Mutations in a minibinder against an endoribonuclease L-PSP/chorismate mutase-like protein

The target is an endoribonuclease L-PSP/chorismate mutase-like protein from leotiomyceta.

Target sequence: MSKTVQTVDLSNTAGLYYGPATVSSGRVLHISGQPGNMKNGYVPDDYESQIHLCLFNLRKLIIATGANIEHIAKLNVYIVNYDVSNRKHAKPSNRFFSRHRPAQTLGPVPKLAVPSWLIKIDAAIAFPQP

Starting binder sequence: SNGGLLEVDDPEKADKVIDFLKEKHGLEITDKEIYSQGDTEVVLDLSKGDTQIEILTRYPKEMLIFAKNGKKIIEDIKKFLNQ

Folding the sequences together gives this model.
Amino acid sequence: MSKTVQTVDLSNTAGLYYGPATVSSGRVLHISGQPGNMKNGYVPDDYESQIHLCLFNLRKLIIATGANIEHIAKLNVYIVNYDVSNRKHAKPSNRFFSRHRPAQTLGPVPKLAVPSWLIKIDAAIAFPQP
Amino acid sequence: SNGGLLEVDDPEKADKVIDFLKEKHGLEITDKEIYSQGDTEVVLDLSKGDTQIEILTRYPKEMLIFAKNGKKIIEDIKKFLNQ
């Protein structure tokens, strides 16, 4: 059975936690970068809270438009003060994506547009065919 | 930090936490949103003064509790759930 979003692996990529590429068709939802804020706009000052809120804010948009996490084709992750030796986003991300391996870019950045933002995620979502 | 995060692996405890917040800390529910597309997700907002608590549940496995100006409340929830 054909998946809406299909990960494309090379011989040396099957073990990666993300897909090196994905192929999809149909309508595409482009999601603006989601910060890690509570619904009222408050941004907690700790990285772990912002990770969870960011992923939840992304999930809300995906569900609201009729898609699922498995329909994420590509995401870009922007992290302030990224620590490669302590990947605090790994557990929440693994729980969020489960077995889905979308194409992904993770970019450490010196700042985001708002000084309190420590993480931001944008995504492209492929809708399943009716 | 004035904030806080609590991750709970049992969303069925949500009602107990909500009752605890209302009774022990005087918080009032200010908003509730339900997102349902296969999985049901509930966002519940509670507040009192400058304190705001947001509870996110994803049935069946996940409850996340976030606080603005509620660090002590987060710690009290932890103690309540560990009893």

All structures and changes in binding described here are computed predictions, not measurements.

The first mutant has isoleucine in place of the binder's Gly3 and threonine in place of Gln37. Predicted binding is reduced, and no reliable pose emerges. Gly3 only grazes target Tyr42, whereas Gln37, in a loop, lies against target Ile63 and hydrogen-bonds to the Gly66 backbone. The shorter threonine may not reach as far.

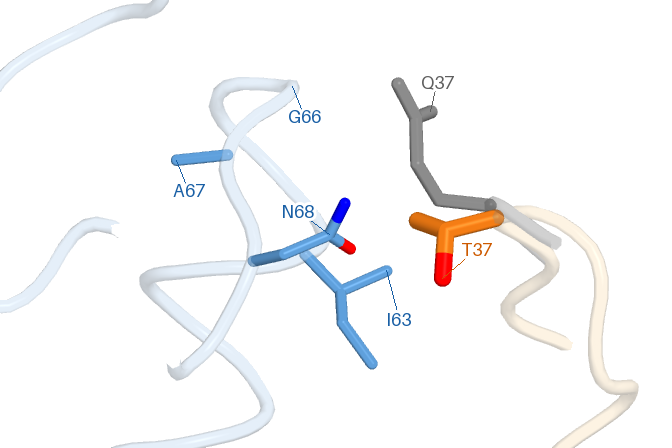
Threonine in place of Gln37, overlaid on the earlier pose near target Ile63 and Gly66, with the old side chain gray, the new one orange and target residues blue. Dashes in these pictures mark polar contacts in a single prediction; a bond that most other predictions lack is treated as absent in the text.

With lysine in place of Glu41, glutamate in place of Leu56 and proline in place of Ala67, the modelled interface deteriorates sharply and the binder cannot be placed with confidence. Each mutation is plausibly harmful: lysine replaces the salt-bridge partner of target Arg59, glutamate puts charge where leucine meets target Phe56, and proline interrupts a strand.

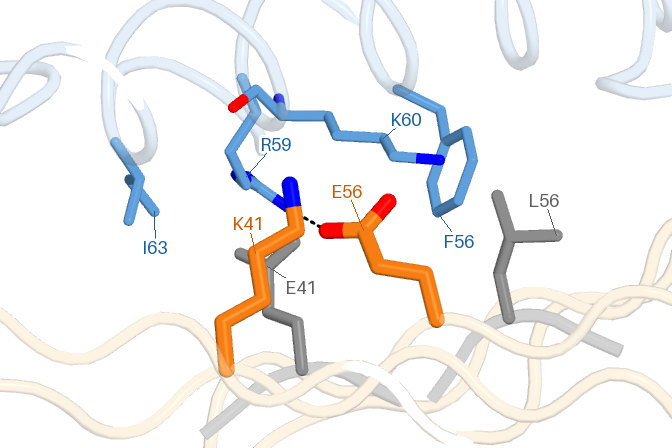
Lysine in place of Glu41 and glutamate in place of Leu56, with target Phe56 and Arg59.

Glutamate in place of both Asp31 and Gln52, with leucine in place of Glu62, leaves predicted binding essentially unchanged. Glu31 keeps the salt bridge to target Lys39, and Glu52 the hydrogen bond to target Asn40. Leu62 trades a salt bridge with target Arg95 for packing, suggesting that this charge pair is dispensable.

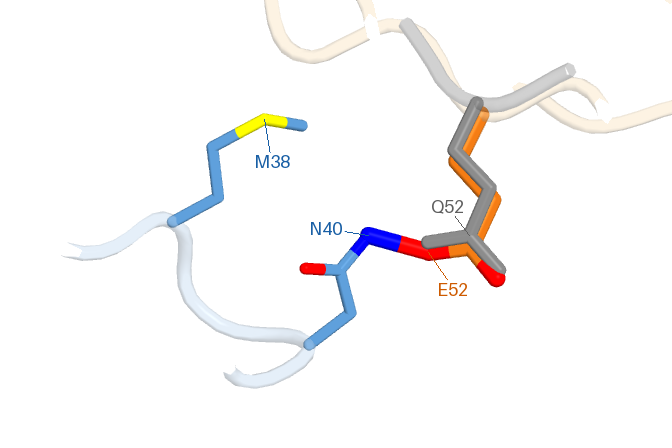
Glutamate in place of Gln52, with target Met38 and Asn40.

The next mutant has serine in place of Gly3 and phenylalanine in place of Leu5, both in the first strand. The modelled interface improves, and this becomes the best design so far. Unlike glycine, Ser3 rests against target Tyr42 and Pro44 and hydrogen-bonds to target Asp45, including its backbone. Phe5 retains leucine's contacts with target Glu48 and His52 but loses Ser49. The new hydrogen bonds are a likely contributor, though neither mutation is tested alone.

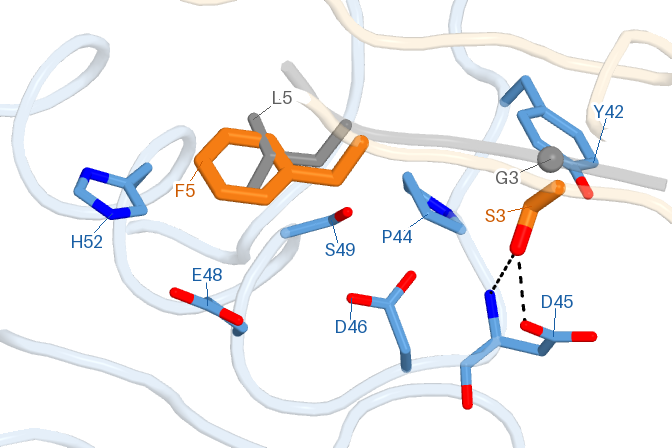
Serine in place of Gly3 and phenylalanine in place of Leu5, with target Pro44, Asp45, Glu48 and His52.

Predicted binding is reduced by isoleucine in place of Phe5 and alanine in place of Glu54. Ile5 keeps the phenylalanine's partners and regains target Ser49. Alanine, however, loses the strand residue Glu54's packing on target Met38 and Lys39 and its hydrogen bond to the Lys39 backbone, while binder Phe66 also leaves Met38. These losses may outweigh new polar contacts from binder Glu7 and Asp9.

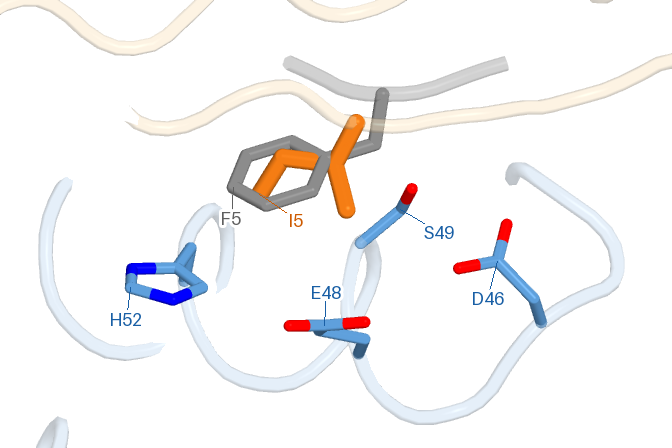
Isoleucine in place of Phe5, with target Glu48, Ser49 and His52.

With glutamine in place of the binder's Asp45 and valine in place of Leu56, the modelled interface is about the same. Gln45 lies against target Lys39 without the former salt bridge, and the smaller valine loses target Phe56. Gains elsewhere, including a salt bridge from binder Asp9 to target Arg95, may compensate.

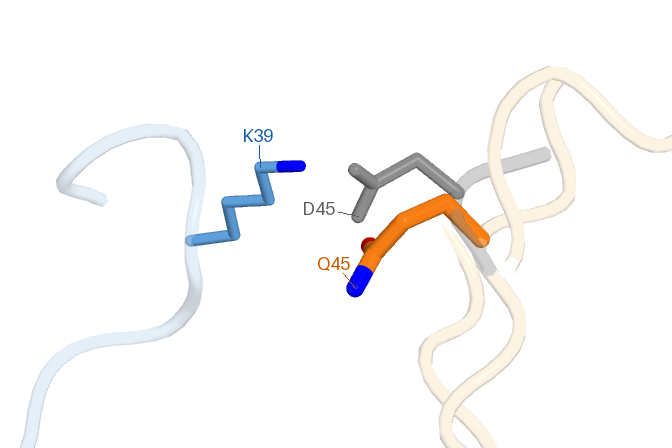
Glutamine in place of binder Asp45, with target Lys39.

Alanine in place of Gln52 and lysine in place of Glu75 improve predicted binding, and both are carried forward. Ala52 gives up the hydrogen bond to target Asn40, and binder Asp45 loses its salt bridge to target Lys39. Position 75, in a helix, has no lasting target contact with either side chain. The contacts do not explain the gain.

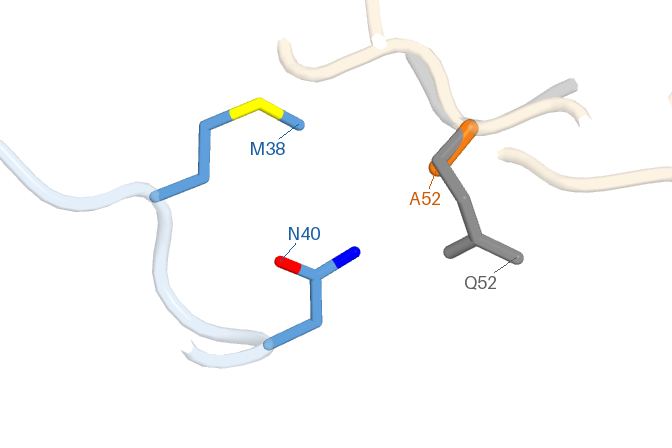
Alanine in place of Gln52, with target Met38 and Asn40.

When asparagine is in place of Glu7 and threonine in place of Phe66, predicted binding is greatly reduced. From its strand, the Phe66 ring spans target Met38, Ser49, His52 and Leu53; threonine retains only Leu53. Asn7 also forfeits the salt bridge to target Arg95. An underfilled, largely hydrophobic patch and a lost charge pair probably both matter.

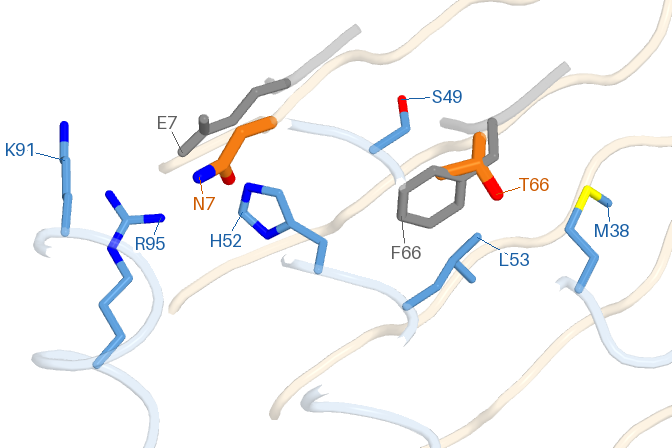
Threonine in place of Phe66 and asparagine in place of Glu7, with target Met38, His52, Leu53 and Arg95.

Another mutant has threonine in place of Ser3, phenylalanine in place of Arg58 and asparagine in place of Glu62. The modelled interface deteriorates. Phe58 removes a positive charge near target Arg59 and meets target Phe56, but Asn62 no longer engages target Arg95, and Thr3 loses serine's hydrogen bonds to target Asp45 and Asp46. As with isoleucine earlier, a branched side chain may fit position 3 poorly.

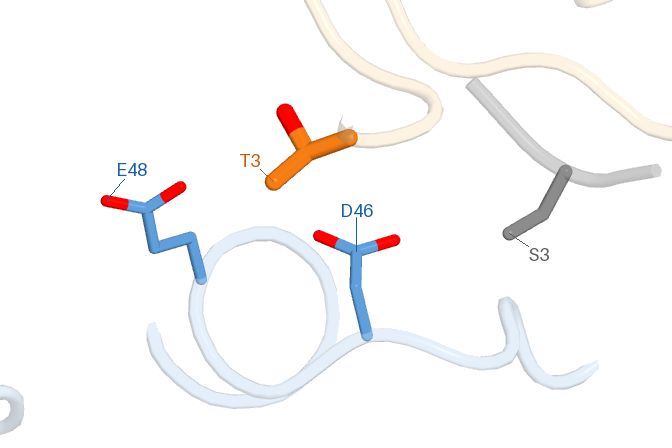
Threonine in place of Ser3, with the earlier binder overlaid on the new pose beside target Asp46 and Glu48.

Phenylalanine in place of Ile53 and aspartate in place of Glu54 reduce predicted binding. Either residue at 53 only brushes target Met38, and Asp54 keeps both the Met38 contact and the hydrogen bond to the target Lys39 backbone. The cause is unclear, although binder Ser3 loses a hydrogen bond and Gln37 leaves target Ile63.

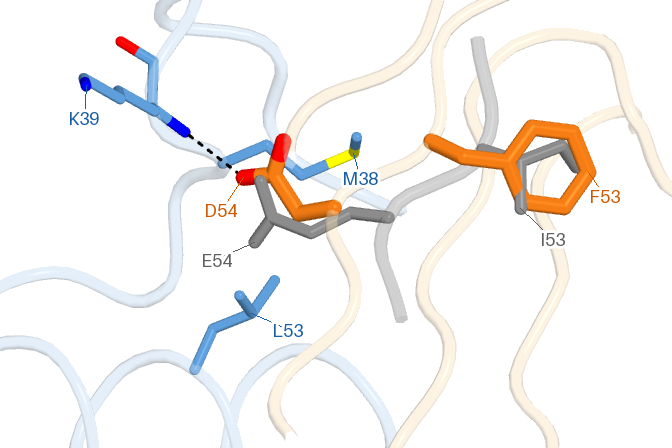
Phenylalanine in place of Ile53 and aspartate in place of Glu54, with target Met38 and Lys39.

The modelled interface deteriorates with glutamine in place of Asp31 and isoleucine in place of Glu54. Gln31 touches target Lys39 but cannot form aspartate's salt bridge, and Ile54 has neither the backbone hydrogen bond nor the Met38 contact of glutamate. The binder shifts, perhaps because two polar links to Lys39 go together.

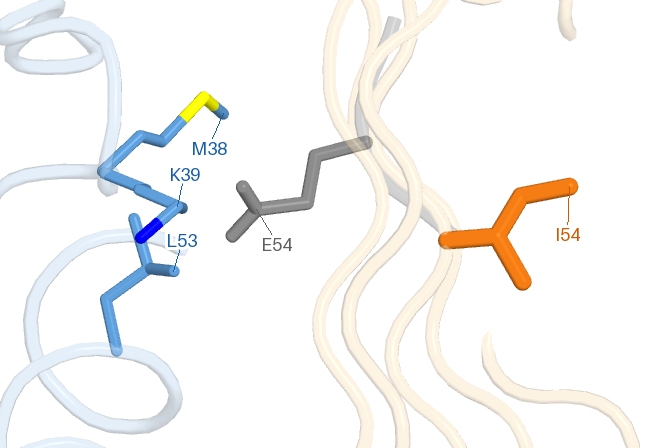
Isoleucine in place of Glu54, with target Met38, Lys39 and Leu53.

For serine in place of Gly4 and methionine in place of binder Asp45, predicted binding is effectively unchanged. Ser4, like glycine, stays marginal to the interface. Methionine reaches target Met38, Lys39 and Asn40, where aspartate only skims Lys39, but binder Ser3 and Tyr35 each lose a contact. The extra packing brings no net benefit.

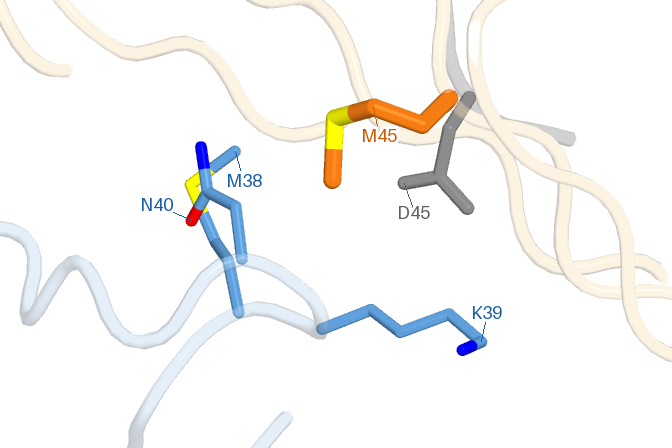
Methionine in place of binder Asp45, with target Met38, Lys39 and Asn40.

With valine in place of Glu33 and proline in place of Glu54, predicted binding is much reduced, and there is no dependable pose. Both glutamates engage target Lys39, Glu33 through a salt bridge and Glu54 through a hydrogen bond to its backbone. Neither replacement offers such a group, and proline may also distort its strand.

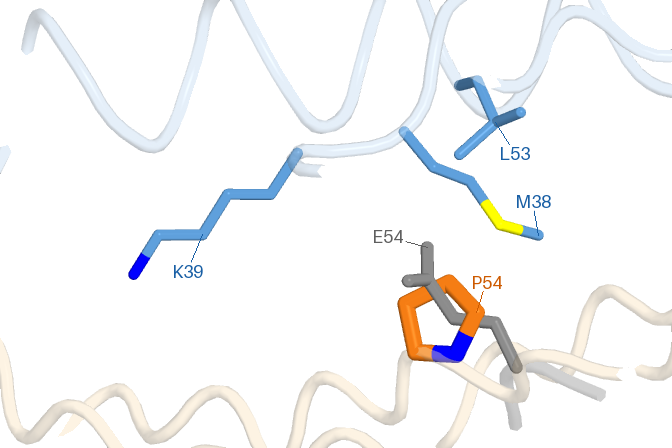
Proline in place of Glu54, with target Met38, Lys39 and Leu53.

A triple mutant has asparagine in place of Gly38, aspartate in place of Glu41 and isoleucine in place of Leu56. The modelled interface improves, making this the best design so far. Asn38 adds only a glancing contact with target Asn68. Asp41 preserves the salt bridge to target Arg59, and both it and Ile56 stay against target Phe56. A subtly better fit is possible, but the contacts identify no cause.

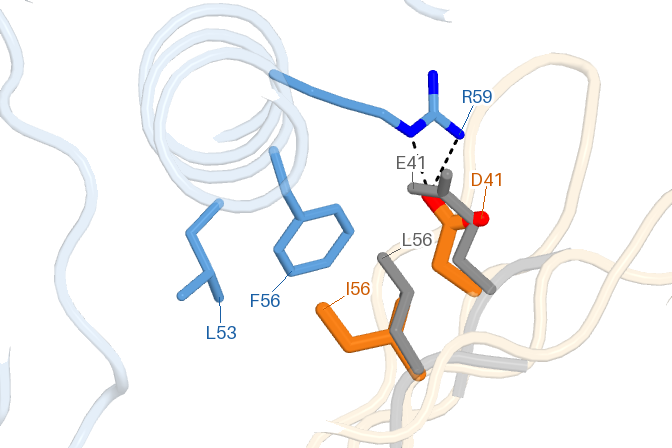
Aspartate in place of Glu41 and isoleucine in place of Leu56, with target Leu53, Phe56 and Arg59.

Predicted binding is reduced with aspartate in place of Ala52 and isoleucine in place of Phe66. Asp52 restores a hydrogen bond to target Asn40. Ile66 holds target Met38 and Leu53 but misses Ser49 and His52, suggesting that hydrophobicity without the ring's breadth is insufficient.

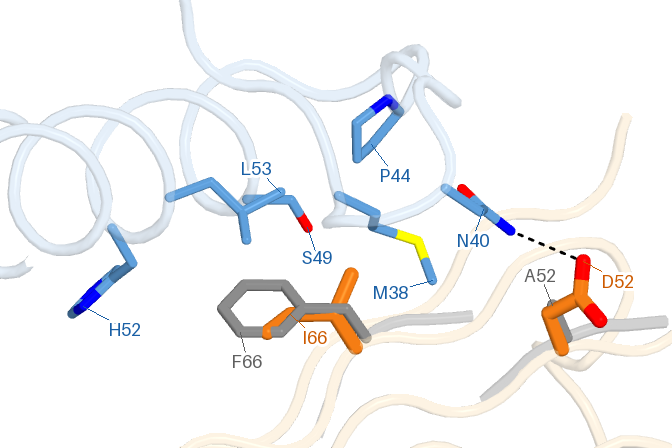
Isoleucine in place of Phe66 and aspartate in place of Ala52, with target Met38, Asn40, Ser49, His52 and Leu53.

Given aspartate in place of Glu7 and arginine in place of Phe66, the modelled interface deteriorates severely, leaving the pose uncertain. Arginine would bring charge into the patch around target Met38 and Leu53 that the ring covers, and the shorter aspartate may fall short of Glu7's partner, target Arg95.

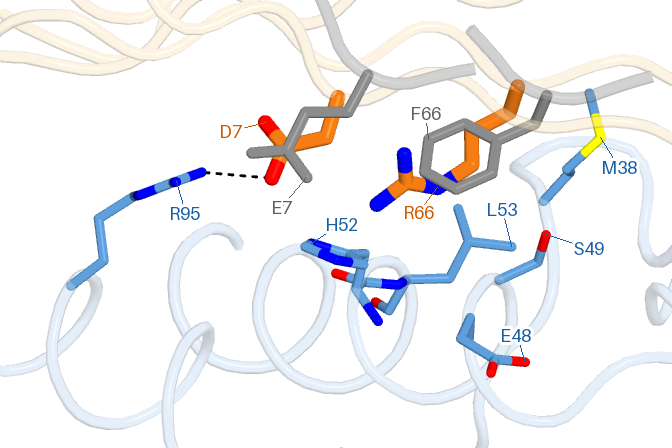
Arginine in place of Phe66 and aspartate in place of Glu7, with target Met38, His52, Leu53 and Arg95.

Phenylalanine in place of Glu33 and glutamate in place of Asn38 reduce predicted binding. Position 38 remains barely in reach of target Asn68. Phe33 loses glutamate's salt bridge and packing with target Lys39 and finds no other partner, which seems the likelier cause.

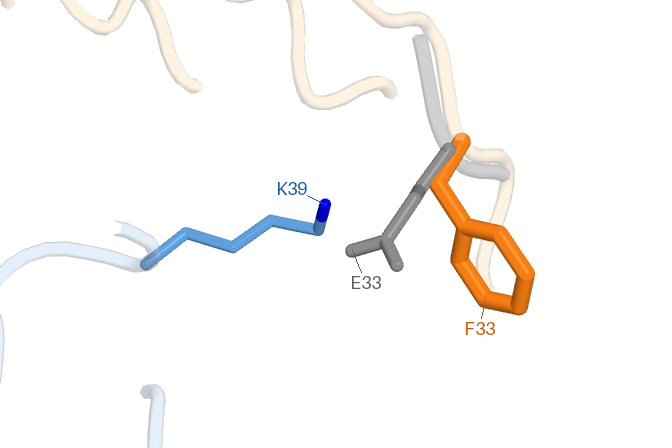
Phenylalanine in place of Glu33, with target Lys39.

With glutamate in place of Asp41 and arginine in place of Glu62, predicted binding is improved, and both mutations are kept. The restored Glu41 only brushes target Arg59, without aspartate's salt bridge or its contact with target Phe56. Arg62, in a loop, still packs against target Arg95 but replaces a salt bridge with like charges. Arginine side chains can stack, yet these contacts do not account for the gain.

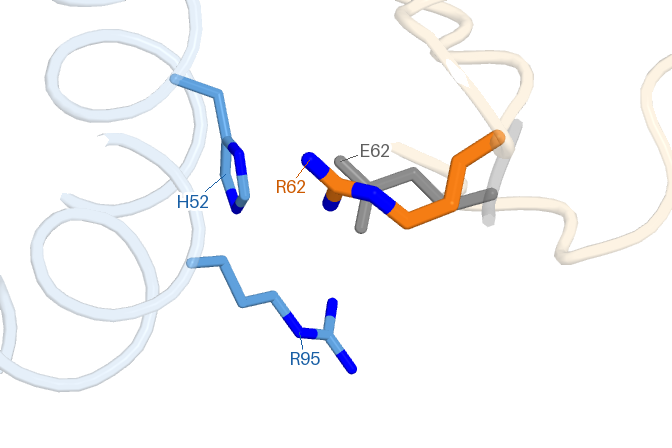
Arginine in place of Glu62, with target His52 and Arg95.

This mutant is the best design overall, with a confidently modelled interface and predicted binding greatly improved over the start. It differs from the starting binder by carrying Ser3, Phe5, Asn38, Ala52, Ile56, Arg62 and Lys75.

Final binder sequence: SNSGFLEVDDPEKADKVIDFLKEKHGLEITDKEIYSQNDTEVVLDLSKGDTAIEIITRYPKRMLIFAKNGKKIIKDIKKFLNQ

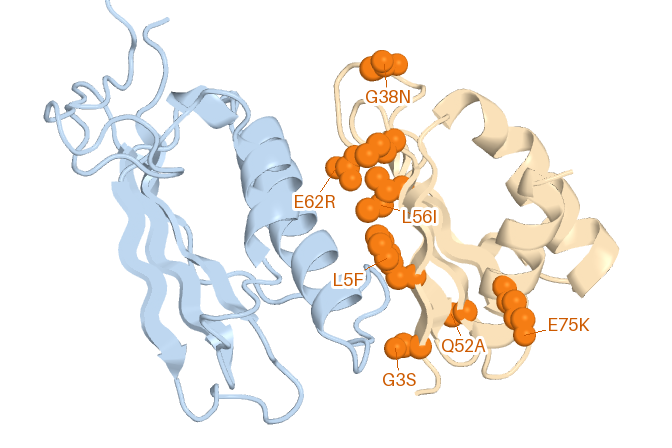
The final complex, with the target pale blue, the binder pale orange and side chains that differ from the start as orange spheres.

Because mutations come in groups, preferences at single positions remain inferences. The predictions favor a broad aromatic ring at binder position 66, covering target Met38, Ser49, His52 and Leu53, with phenylalanine at 5 beside target His52 and an aliphatic residue such as isoleucine at 56 against target Phe56. They favor serine at 3 for hydrogen bonds to target Asp45 and Asp46, acids at 31 and 33 for target Lys39, glutamate at 54 for the Lys39 backbone, and glutamate at 7 for target Arg95. Binder position 45 is tolerant, alanine suffices at 52, and neither 41 nor 62 needs a salt bridge. The predictions argue against smaller or charged residues at 66, branched ones at 3, hydrophobic ones at 33, any tested replacement of Glu54, and proline in the contacting strands.